Reshaping a nanobody against the quinol monooxygenase YgiN

The starting nanobody lays its CDR2 loop along a helix and loop of YgiN, a protein from Pseudomonadota, while CDR1 and CDR3 meet a neighboring strand. Every structure and every statement about binding here comes from computation, not measurement.

Target sequence: MTIIVAGKLLLKAGMREEFIEKSIPAILLARQNKACVDFSVSPDSVDANRVNIFEQWTTEEALTKFRDSGPESDTLSMVEVVDIKEFTL

Starting design: QVKLQESGGGLVQPGESLTLSCAVSVRLDIQWIYGWYRQAPGKQREMVASIAGLNLRLYLDSVKGRFTVSRDNTKNTVKLQMNSLKPEDTAIYYCNARLNSEDYSLDYWGQGTQVTVSS

Folding the sequences together gives this model.
Amino acid sequence: MTIIVAGKLLLKAGMREEFIEKSIPAILLARQNKACVDFSVSPDSVDANRVNIFEQWTTEEALTKFRDSGPESDTLSMVEVVDIKEFTL
Amino acid sequence: QVKLQESGGGLVQPGESLTLSCAVSVRLDIQWIYGWYRQAPGKQREMVASIAGLNLRLYLDSVKGRFTVSRDNTKNTVKLQMNSLKPEDTAIYYCNARLNSEDYSLDYWGQGTQVTVSS
């Protein structure tokens, strides 16, 4: 089973660097999970207020456990738009 | 057409805990922001806790460290664990599901559940 989580977040002006920096603990933890093939939070090359999201997981169970038990981040206040989708291949 | 149903409210003593649950009529989705709001009599409704994809959470300052919001995708529920309850936490608590897409937004509310912390 392959689950892809991909899309974008649009952030409040000036927040992108802090958002990415505060995301690093979750990225590192996800990449240590054997069910996580890849996990990235990347700045967009064109829009300074945009980050691009890519995750690849082998099981839905591992993905949902990570979402519930991963590092808590108080960065939702920086986010204006969530445009992320989940695809099961 | 998302329907939300809260449960778990009640009357408790100060310092006690409650767990609120919000049953969501559709599968939980990473694109949605789920949240708990509360409204005391004569007060404006205020955000208490919100959860989105990528483990993003946001809390009202006065509940940080006492309240925890979480998702349960197996049961299609959003939960609010409320610890160390105080009389000022007394309110009707509402579940909310919000979609903030670039093109449009959707906003759904439950009917509310009463939480009363005796003084």
């Amino acid at each position: 089973m392959t689950i892809i989580v991909a899309g974008k977040l649009l952030l409040k002006a000036g927040m992108r660097e802090e958002f990415i920096e505060k995301s690093i603990p979750a990225i590192l933890l996800a990449r240590q999970n054997k069910a996580c093939v890849d996990f990235s939070v990347s700045p967009d090359s064109v829009d300074a207020n945009r980050v691009n999201i890519f995750e690849q997981w082998t099981t839905e169970e591992a993905l949902t456990k990570f979402r519930d038990s991963g590092p808590e981040s108080d960065t939702l206040s920086m986010v204006e738009v969530v445009d992320i989708k989940e695809f099961t291949l | 057409q998302v329907k939300l149903q809260e449960s778990g409210g009640g009357l408790v003593q100060p310092g006690e805990s409650l767990t609120l649950s919000c049953a969501v009529s559709v599968r939980l989705d990473i694109q949605w922001i789920y949240g708990w709001y509360r409204q005391a009599p004569g007060k404006q409704r205020e955000m208490v806790a919100s959860i989105a994809g990528l483990n993003l959470r946001l809390y009202l300052d006065s509940v940080k460290g006492r309240f925890t919001v979480s998702r349960d995708n197996t049961k299609n529920t959003v939960k609010l664990q409320m610890n160390s309850l105080k009389p000022e936490d007394t309110a009707i608590y509402y579940c909310n599901a919000r979609l903030n897409s670039e093109d449009y937004s959707l906003d759904y509310w439950g009917q509310g559940t009463q939480v009363t912390v005796s003084s």

Numbering runs sequentially along each chain rather than by an antibody scheme. Residues belong to the nanobody unless marked as the target's.

In CDR3, Glu102 forms a salt bridge with target Lys8 and touches target Leu10, but lies near the like-charged target Asp83. What does Glu102→Lys do? Predicted affinity is lower. The lysine finds no steady partner, and Asn100 loses its backbone hydrogen bond with target Val82. The bridge probably outweighs any repulsion from the aspartate.

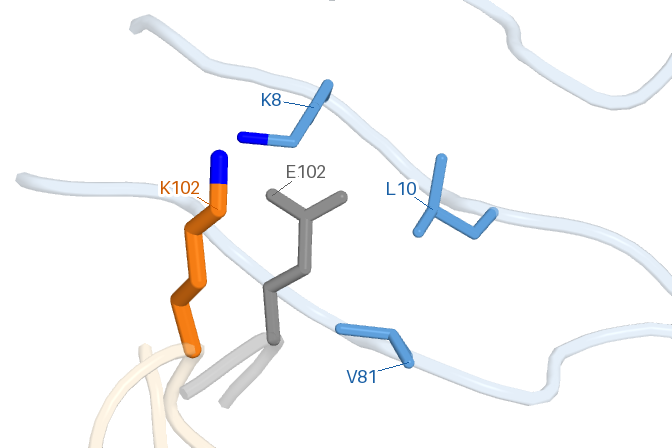
Glu102→Lys near target Lys8, Leu10 and Val81, with the old side chain gray, the new one orange and target residues blue. Only one of the repeated predictions is pictured each time, with dashes for its possible hydrogen bonds; the description keeps to bonds found in a majority of the models.

Ala52 in CDR2 rests against target Leu76. How does Ala52→Ile fare? It scores far below the start, with no reliable binding arrangement. The space may be too tight for a larger, branched side chain.

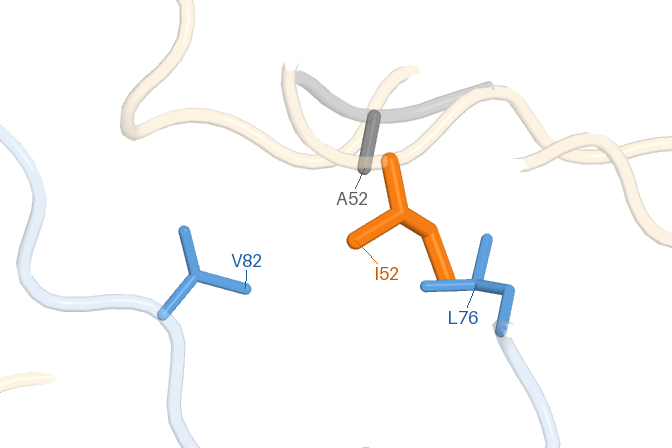
Ala52→Ile, laid onto the earlier pose, with target Leu76 and Val82.

What about Ile51→Leu, at a residue that only grazes target Leu76? The mutant is predicted to impair binding greatly. Leucine grazes the same residue, but Ile33 and Asn100 both lose hold of target Val82. The altered branching may shift neighboring loops, an indirect effect.

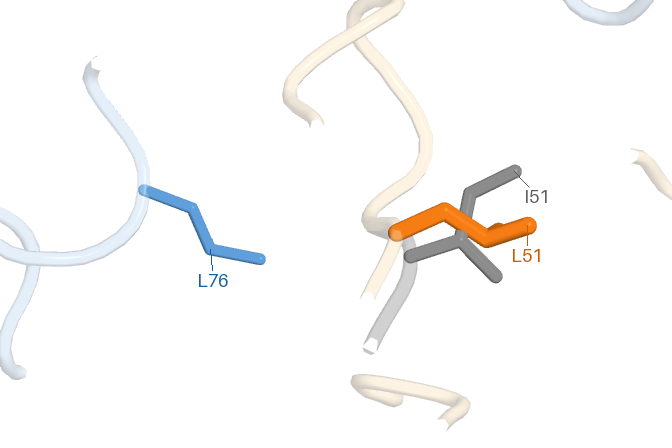
Ile51→Leu beside target Leu76.

Gln31 lies against target Val82 and Asp83, and Tyr59 against target Glu72. What follows from Gln31→Tyr + Tyr59→Lys? Predicted affinity falls sharply, and the complex cannot be modelled with confidence. Lysine might seem a natural partner for glutamate, but its effect cannot be separated from that of the bulky new ring.

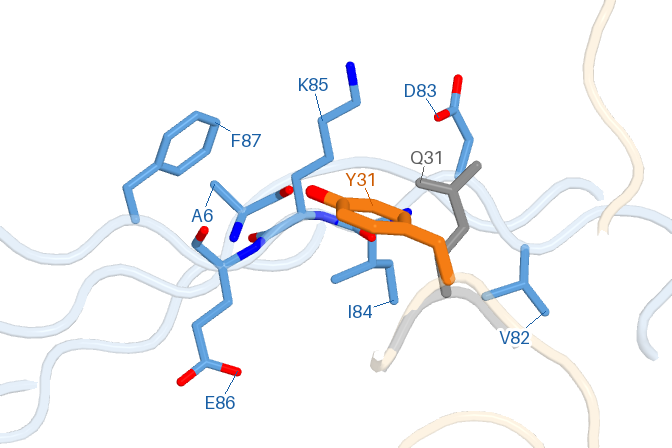
Gln31→Tyr, laid onto the earlier pose, near target Val82, Asp83 and Ile84.

Leu54 nestles against target Leu9 and Ile53, while Ile51 skims target Leu76. Where does Ile51→Asp + Leu54→Arg rank? It scores far below the start and has no dependable placement. Both substitutions put charge where hydrocarbon was, and the cost of stripping water from either could be responsible.

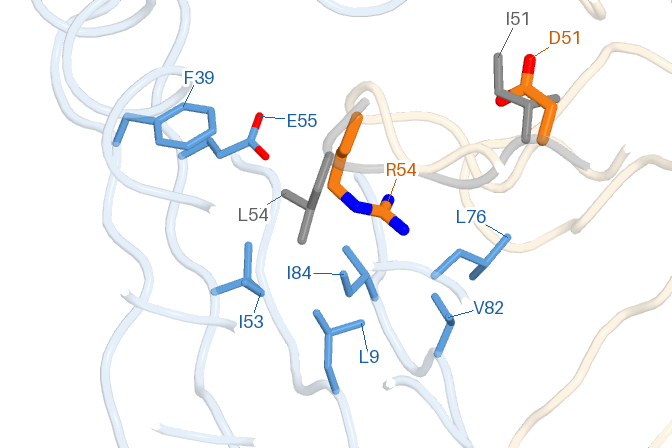
Ile51→Asp + Leu54→Arg, with target Leu9, Ile53 and Leu76.

Arg57 touches target Glu72 and hydrogen-bonds to the backbone of target Asp68 and Ser73. What happens when it changes along with Gln31, the neighbor of target Val82 and Asp83, in Gln31→Ile + Arg57→His? Predicted affinity is much lower. With no trustworthy structure, contacts cannot show which substitution is responsible.

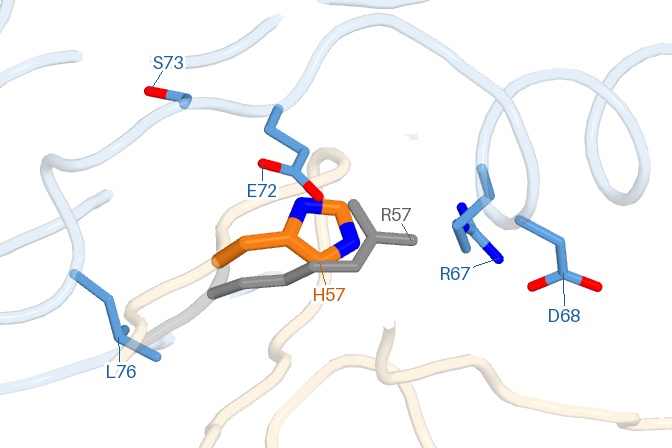
Arg57→His near target Asp68, Glu72 and Ser73.

Asn55 hydrogen-bonds to the backbone of target Phe66 and touches target Arg67 and Gly70. What is the effect of Asn55→Glu? The mutant scores far below the start, and its position on the target is uncertain. Glutamate is longer, charged and unable to donate a side-chain hydrogen bond, so it probably suits this backbone poorly.

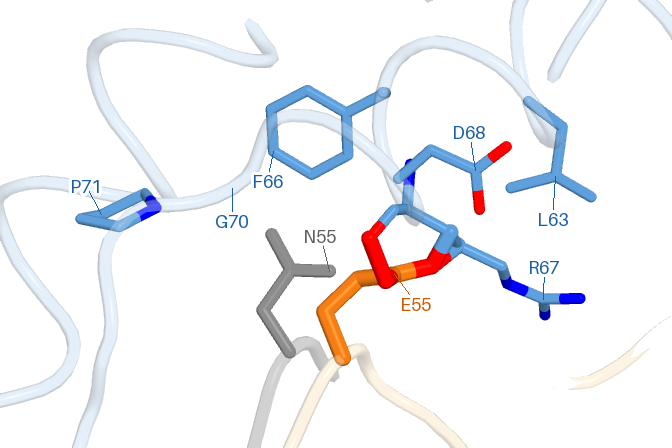
Asn55→Glu near target Phe66, Arg67 and Gly70.

How does Glu102→Val compare, placing a neutral residue where glutamate pairs with target Lys8? It is predicted to impair binding. Valine makes no lasting contact, and Ile33 slips off target Val82. Since lysine and valine both fall short, losing the salt bridge is the likely common cause.

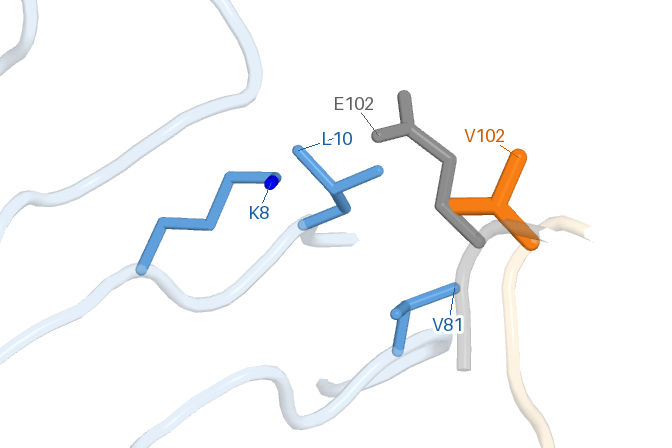
Glu102→Val near target Lys8, Leu10 and Val81.

Ile30 in CDR1 leans on target Arg67 and Ile84, whereas Ser105 has no steady partner. What comes of Ile30→Val + Ser105→Arg? Predicted affinity is higher, making this the best design so far and the basis for what follows. Val30 keeps both contacts and adds target Val5 and Lys85, while Gln31 gains a hydrogen bond to target Asp83, although some contacts elsewhere lapse. Arg105 finds no regular partner. The smaller valine may let the loop settle closer, but neither substitution is tested alone.

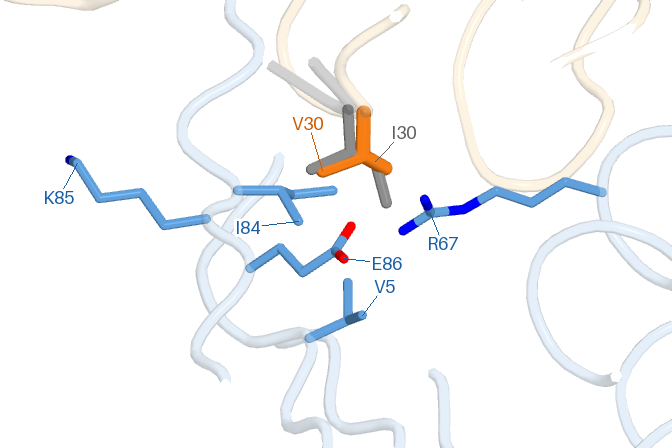
Ile30→Val among target Val5, Arg67, Ile84 and Lys85.

Gly53 makes no steady contact with the target. Does Gly53→Ile change the picture? The mutant scores about level with the best design so far and is not kept. The isoleucine reaches target Ile84, while Leu54 trades target Ile53 for target Phe19 and Val41. Packing seems rearranged rather than improved.

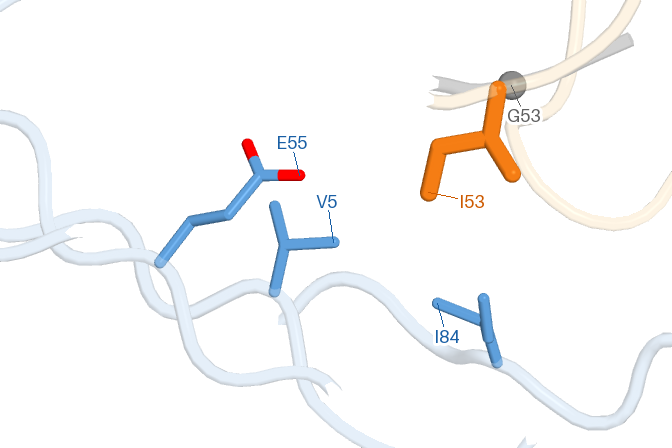
Gly53→Ile near target Val5, Glu55 and Ile84.

Arg27 forms a salt bridge with target Glu60. What does Arg27→Tyr bring? It scores below the best design so far. Tyrosine merely brushes target Glu86, and Gln31 loses its bond to target Asp83. The charge pair may help position CDR1.

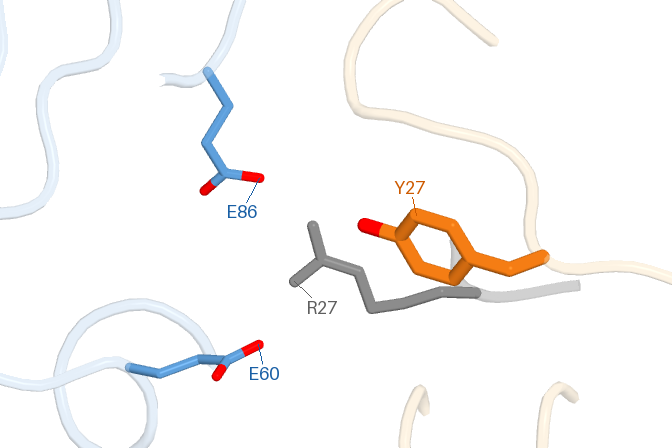
Arg27→Tyr with target Glu60 and Glu86.

Leu54 now sits against target Phe39 and Ile53, and Leu58 against target Leu76 and Ser77. How does Leu54→Met + Leu58→Glu perform? The pair is predicted to improve binding, and both substitutions are carried forward. Met54 keeps the same partners, Glu58 touches target Ser77, Ile33 regains target Val82, and Arg57 adds a backbone hydrogen bond with target Leu76. Flexible methionine may fit the hydrophobic patch more easily, though the credit cannot be divided.

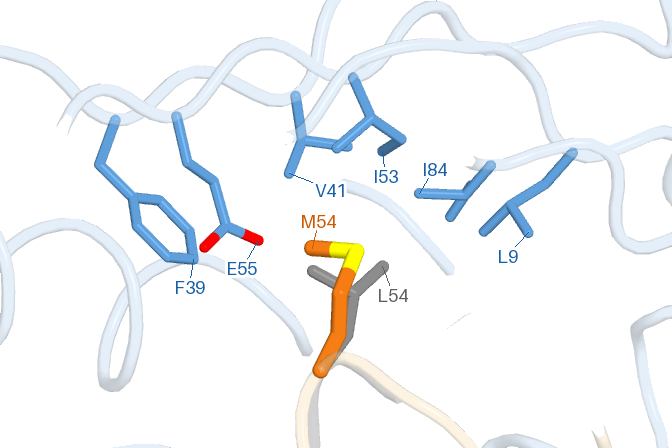
Leu54→Met near target Phe39, Val41 and Ile53.

Ile33 covers target Leu76 and Val82, while Ser101 skims target Val81 to Asp83. What results from Ile33→Lys + Ser101→Gly? Predicted affinity drops steeply. Lys33 retains only target Leu76, Gly101 just brushes target Val81, and Asn100 and Glu102 lose backbone bonds to that strand. Charge on a hydrophobic surface, a looser CDR3, or both could explain it.

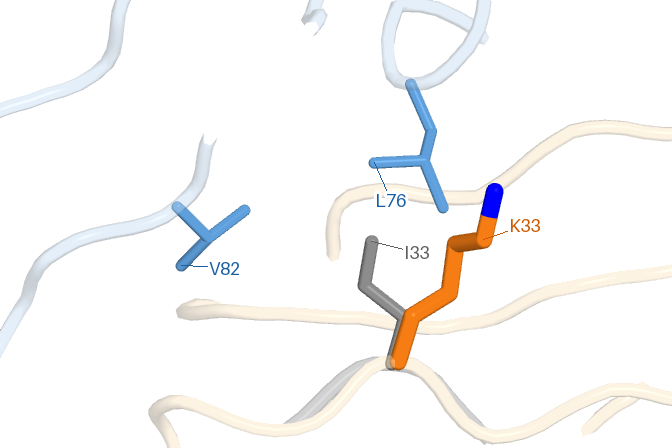
Ile33→Lys beside target Leu76 and Val82.

Met54 contacts target Phe39 and Ile53, and Glu102 still pairs with target Lys8. What of Met54→Arg + Glu102→Val? This mutant scores far below the best design so far, with no credible docking. The valine was already unfavorable alone, and arginine plausibly adds the cost of a buried charge.

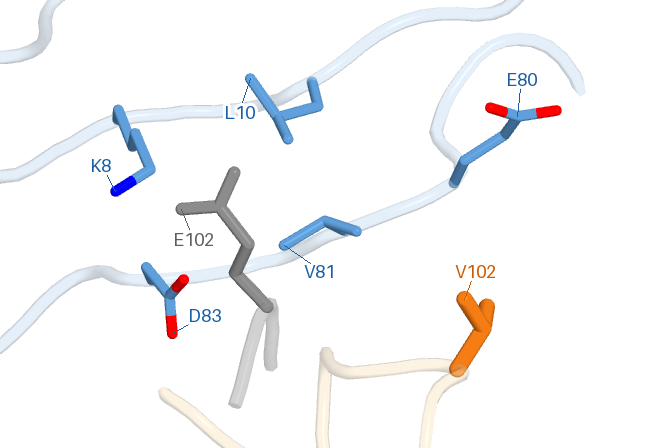
Glu102→Val, laid onto the earlier pose, with target Lys8, Leu10 and Asp83.

Val30 touches target Arg67, Ile84 and Lys85, and Gln31 hydrogen-bonds to target Asp83. How does the complex respond to Val30→Thr + Gln31→Phe? Predicted affinity is far lower. Thr30 bonds to the backbone of target Ile84 and reaches target Glu86, but leaves target Arg67 and Lys85. Phe31 cannot supply glutamine's hydrogen bond and makes only glancing contact. Either change could disturb CDR1's fit.

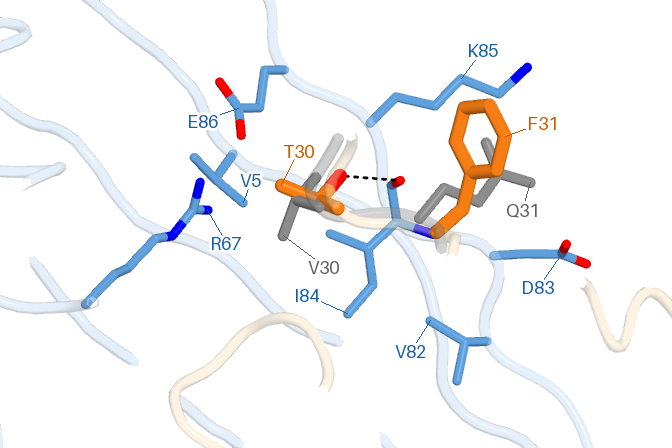
Val30→Thr + Gln31→Phe near target Arg67 and Val82 to Glu86.

Ser50 lightly touches target Leu76, and Leu56 fits against target Phe19 and Leu76. What is the outcome of Ser50→Thr + Leu56→Pro? The pair is predicted to impair binding severely and yields no convincing complex. Proline shortens a hydrophobic side chain and constrains the backbone, making it the likelier culprit, though threonine may contribute.

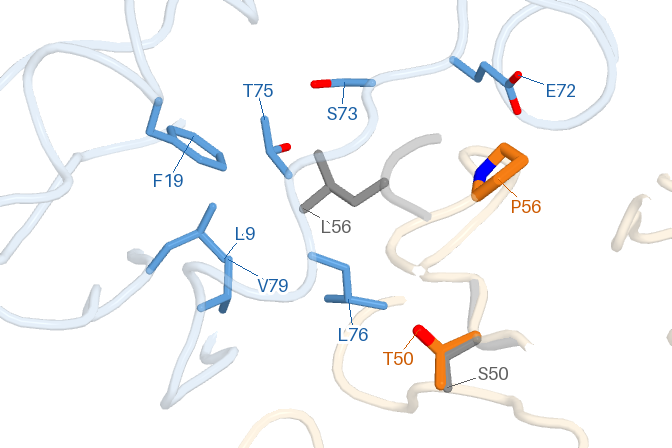
Ser50→Thr + Leu56→Pro, laid onto the earlier pose, with target Phe19 and Leu76.

What does Ser101→Arg do at a position that only skims target Val81 to Asp83? Predicted affinity is essentially unchanged, and the substitution is set aside. Arginine forms a salt bridge with target Asp83 but approaches the positive target Lys85, and Gln31 and Glu102 lose their bonds to that aspartate. Gains and losses appear to cancel.

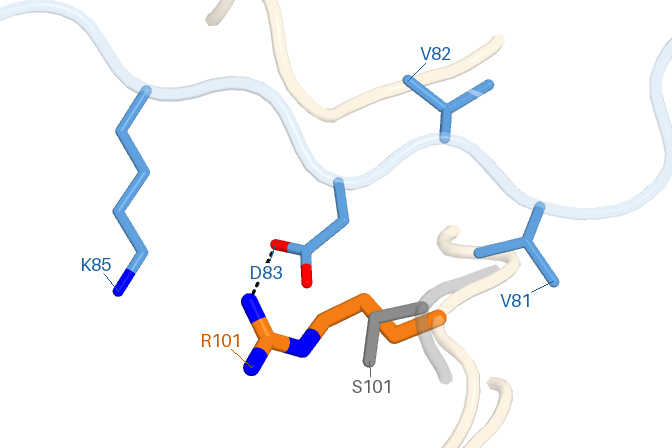
Ser101→Arg near target Val82, Asp83 and Lys85.

Arg57 now forms a salt bridge with target Glu72, and its backbone bonds with target Ser73, Thr75 and Leu76. Where does Arg57→Thr stand? It scores above the best design so far and replaces it. Threonine preserves the backbone pairing and hydrogen-bonds to target Glu72 and the backbone of target Ser73, while Asn55 gains a bond to the backbone of target Arg67. A short hydroxyl-bearing side chain apparently suits this close approach better than a long, mobile charged one.

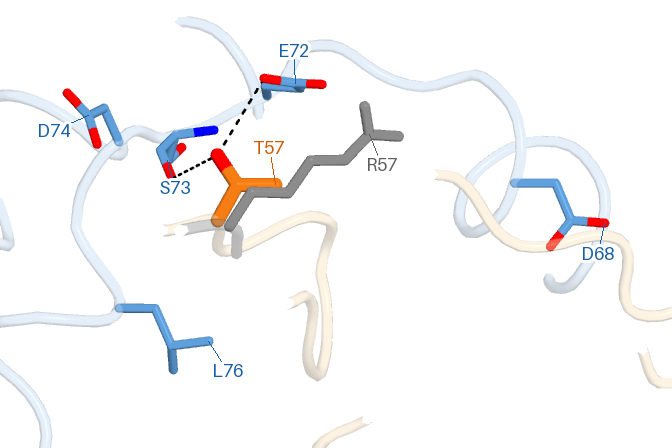
Arg57→Thr near target Glu72, Ser73 and Leu76.

Asn55 hydrogen-bonds to the backbone of target Arg67, Gly70 and Ser73, and Glu58 touches target Leu76 and Ser77. How does Asn55→Ser + Glu58→Trp fare? Predicted affinity is much lower. Ser55 bonds to the backbone of target Phe66 and Arg67 instead, Trp58 touches only target Ser77, and Thr57 loses its backbone bond with target Ser73. Either the shorter serine or the bulky tryptophan may unsettle the loop pairing.

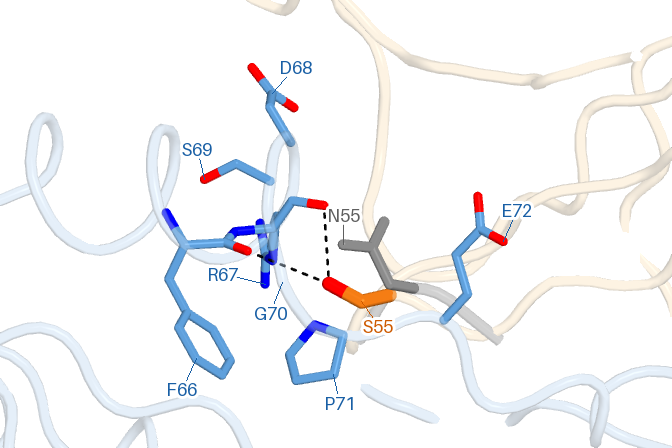
Asn55→Ser near target Phe66, Arg67 and Gly70.

The best design overall carries Ile30→Val + Leu54→Met + Arg57→Thr + Leu58→Glu + Ser105→Arg. Its predicted affinity is far higher than the start's, and its interface is modelled with confidence.

Final design: QVKLQESGGGLVQPGESLTLSCAVSVRLDVQWIYGWYRQAPGKQREMVASIAGMNLTEYLDSVKGRFTVSRDNTKNTVKLQMNSLKPEDTAIYYCNARLNSEDYRLDYWGQGTQVTVSS

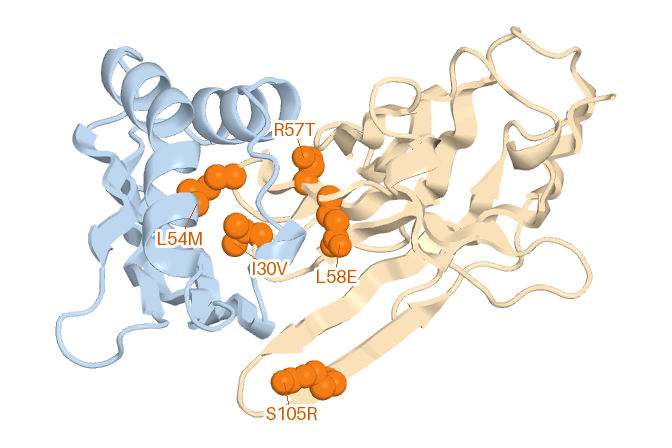
The whole final complex, with the target pale blue, the nanobody pale orange and side chains that differ from the start as orange spheres.

The predictions favor a CDR2 that combines hydrophobic packing with close hydrogen bonding. Met54 meets target Phe39 and Ile53, Leu56 meets target Phe19 and Leu76, and a small Ala52 fits beside that leucine. Short polar residues, Asn55 and Thr57, engage the target's backbone between Arg67 and Leu76, as well as target Glu72. Along the target's strands, the predictions favor aliphatic Val30 and Ile33, backbone pairing between Asn100 and target Val82, and an acidic residue at 102 for target Lys8. Arg27 is also preferred to tyrosine.

Single substitutions argue against bulk at 52, leucine at 51, glutamate at 55 and removing the acid at 102. Paired ones, less conclusively, argue against charge at 33 or 54, proline at 56 and hydrophobic replacements for Gln31. A new contact that displaces existing ones may bring no predicted gain.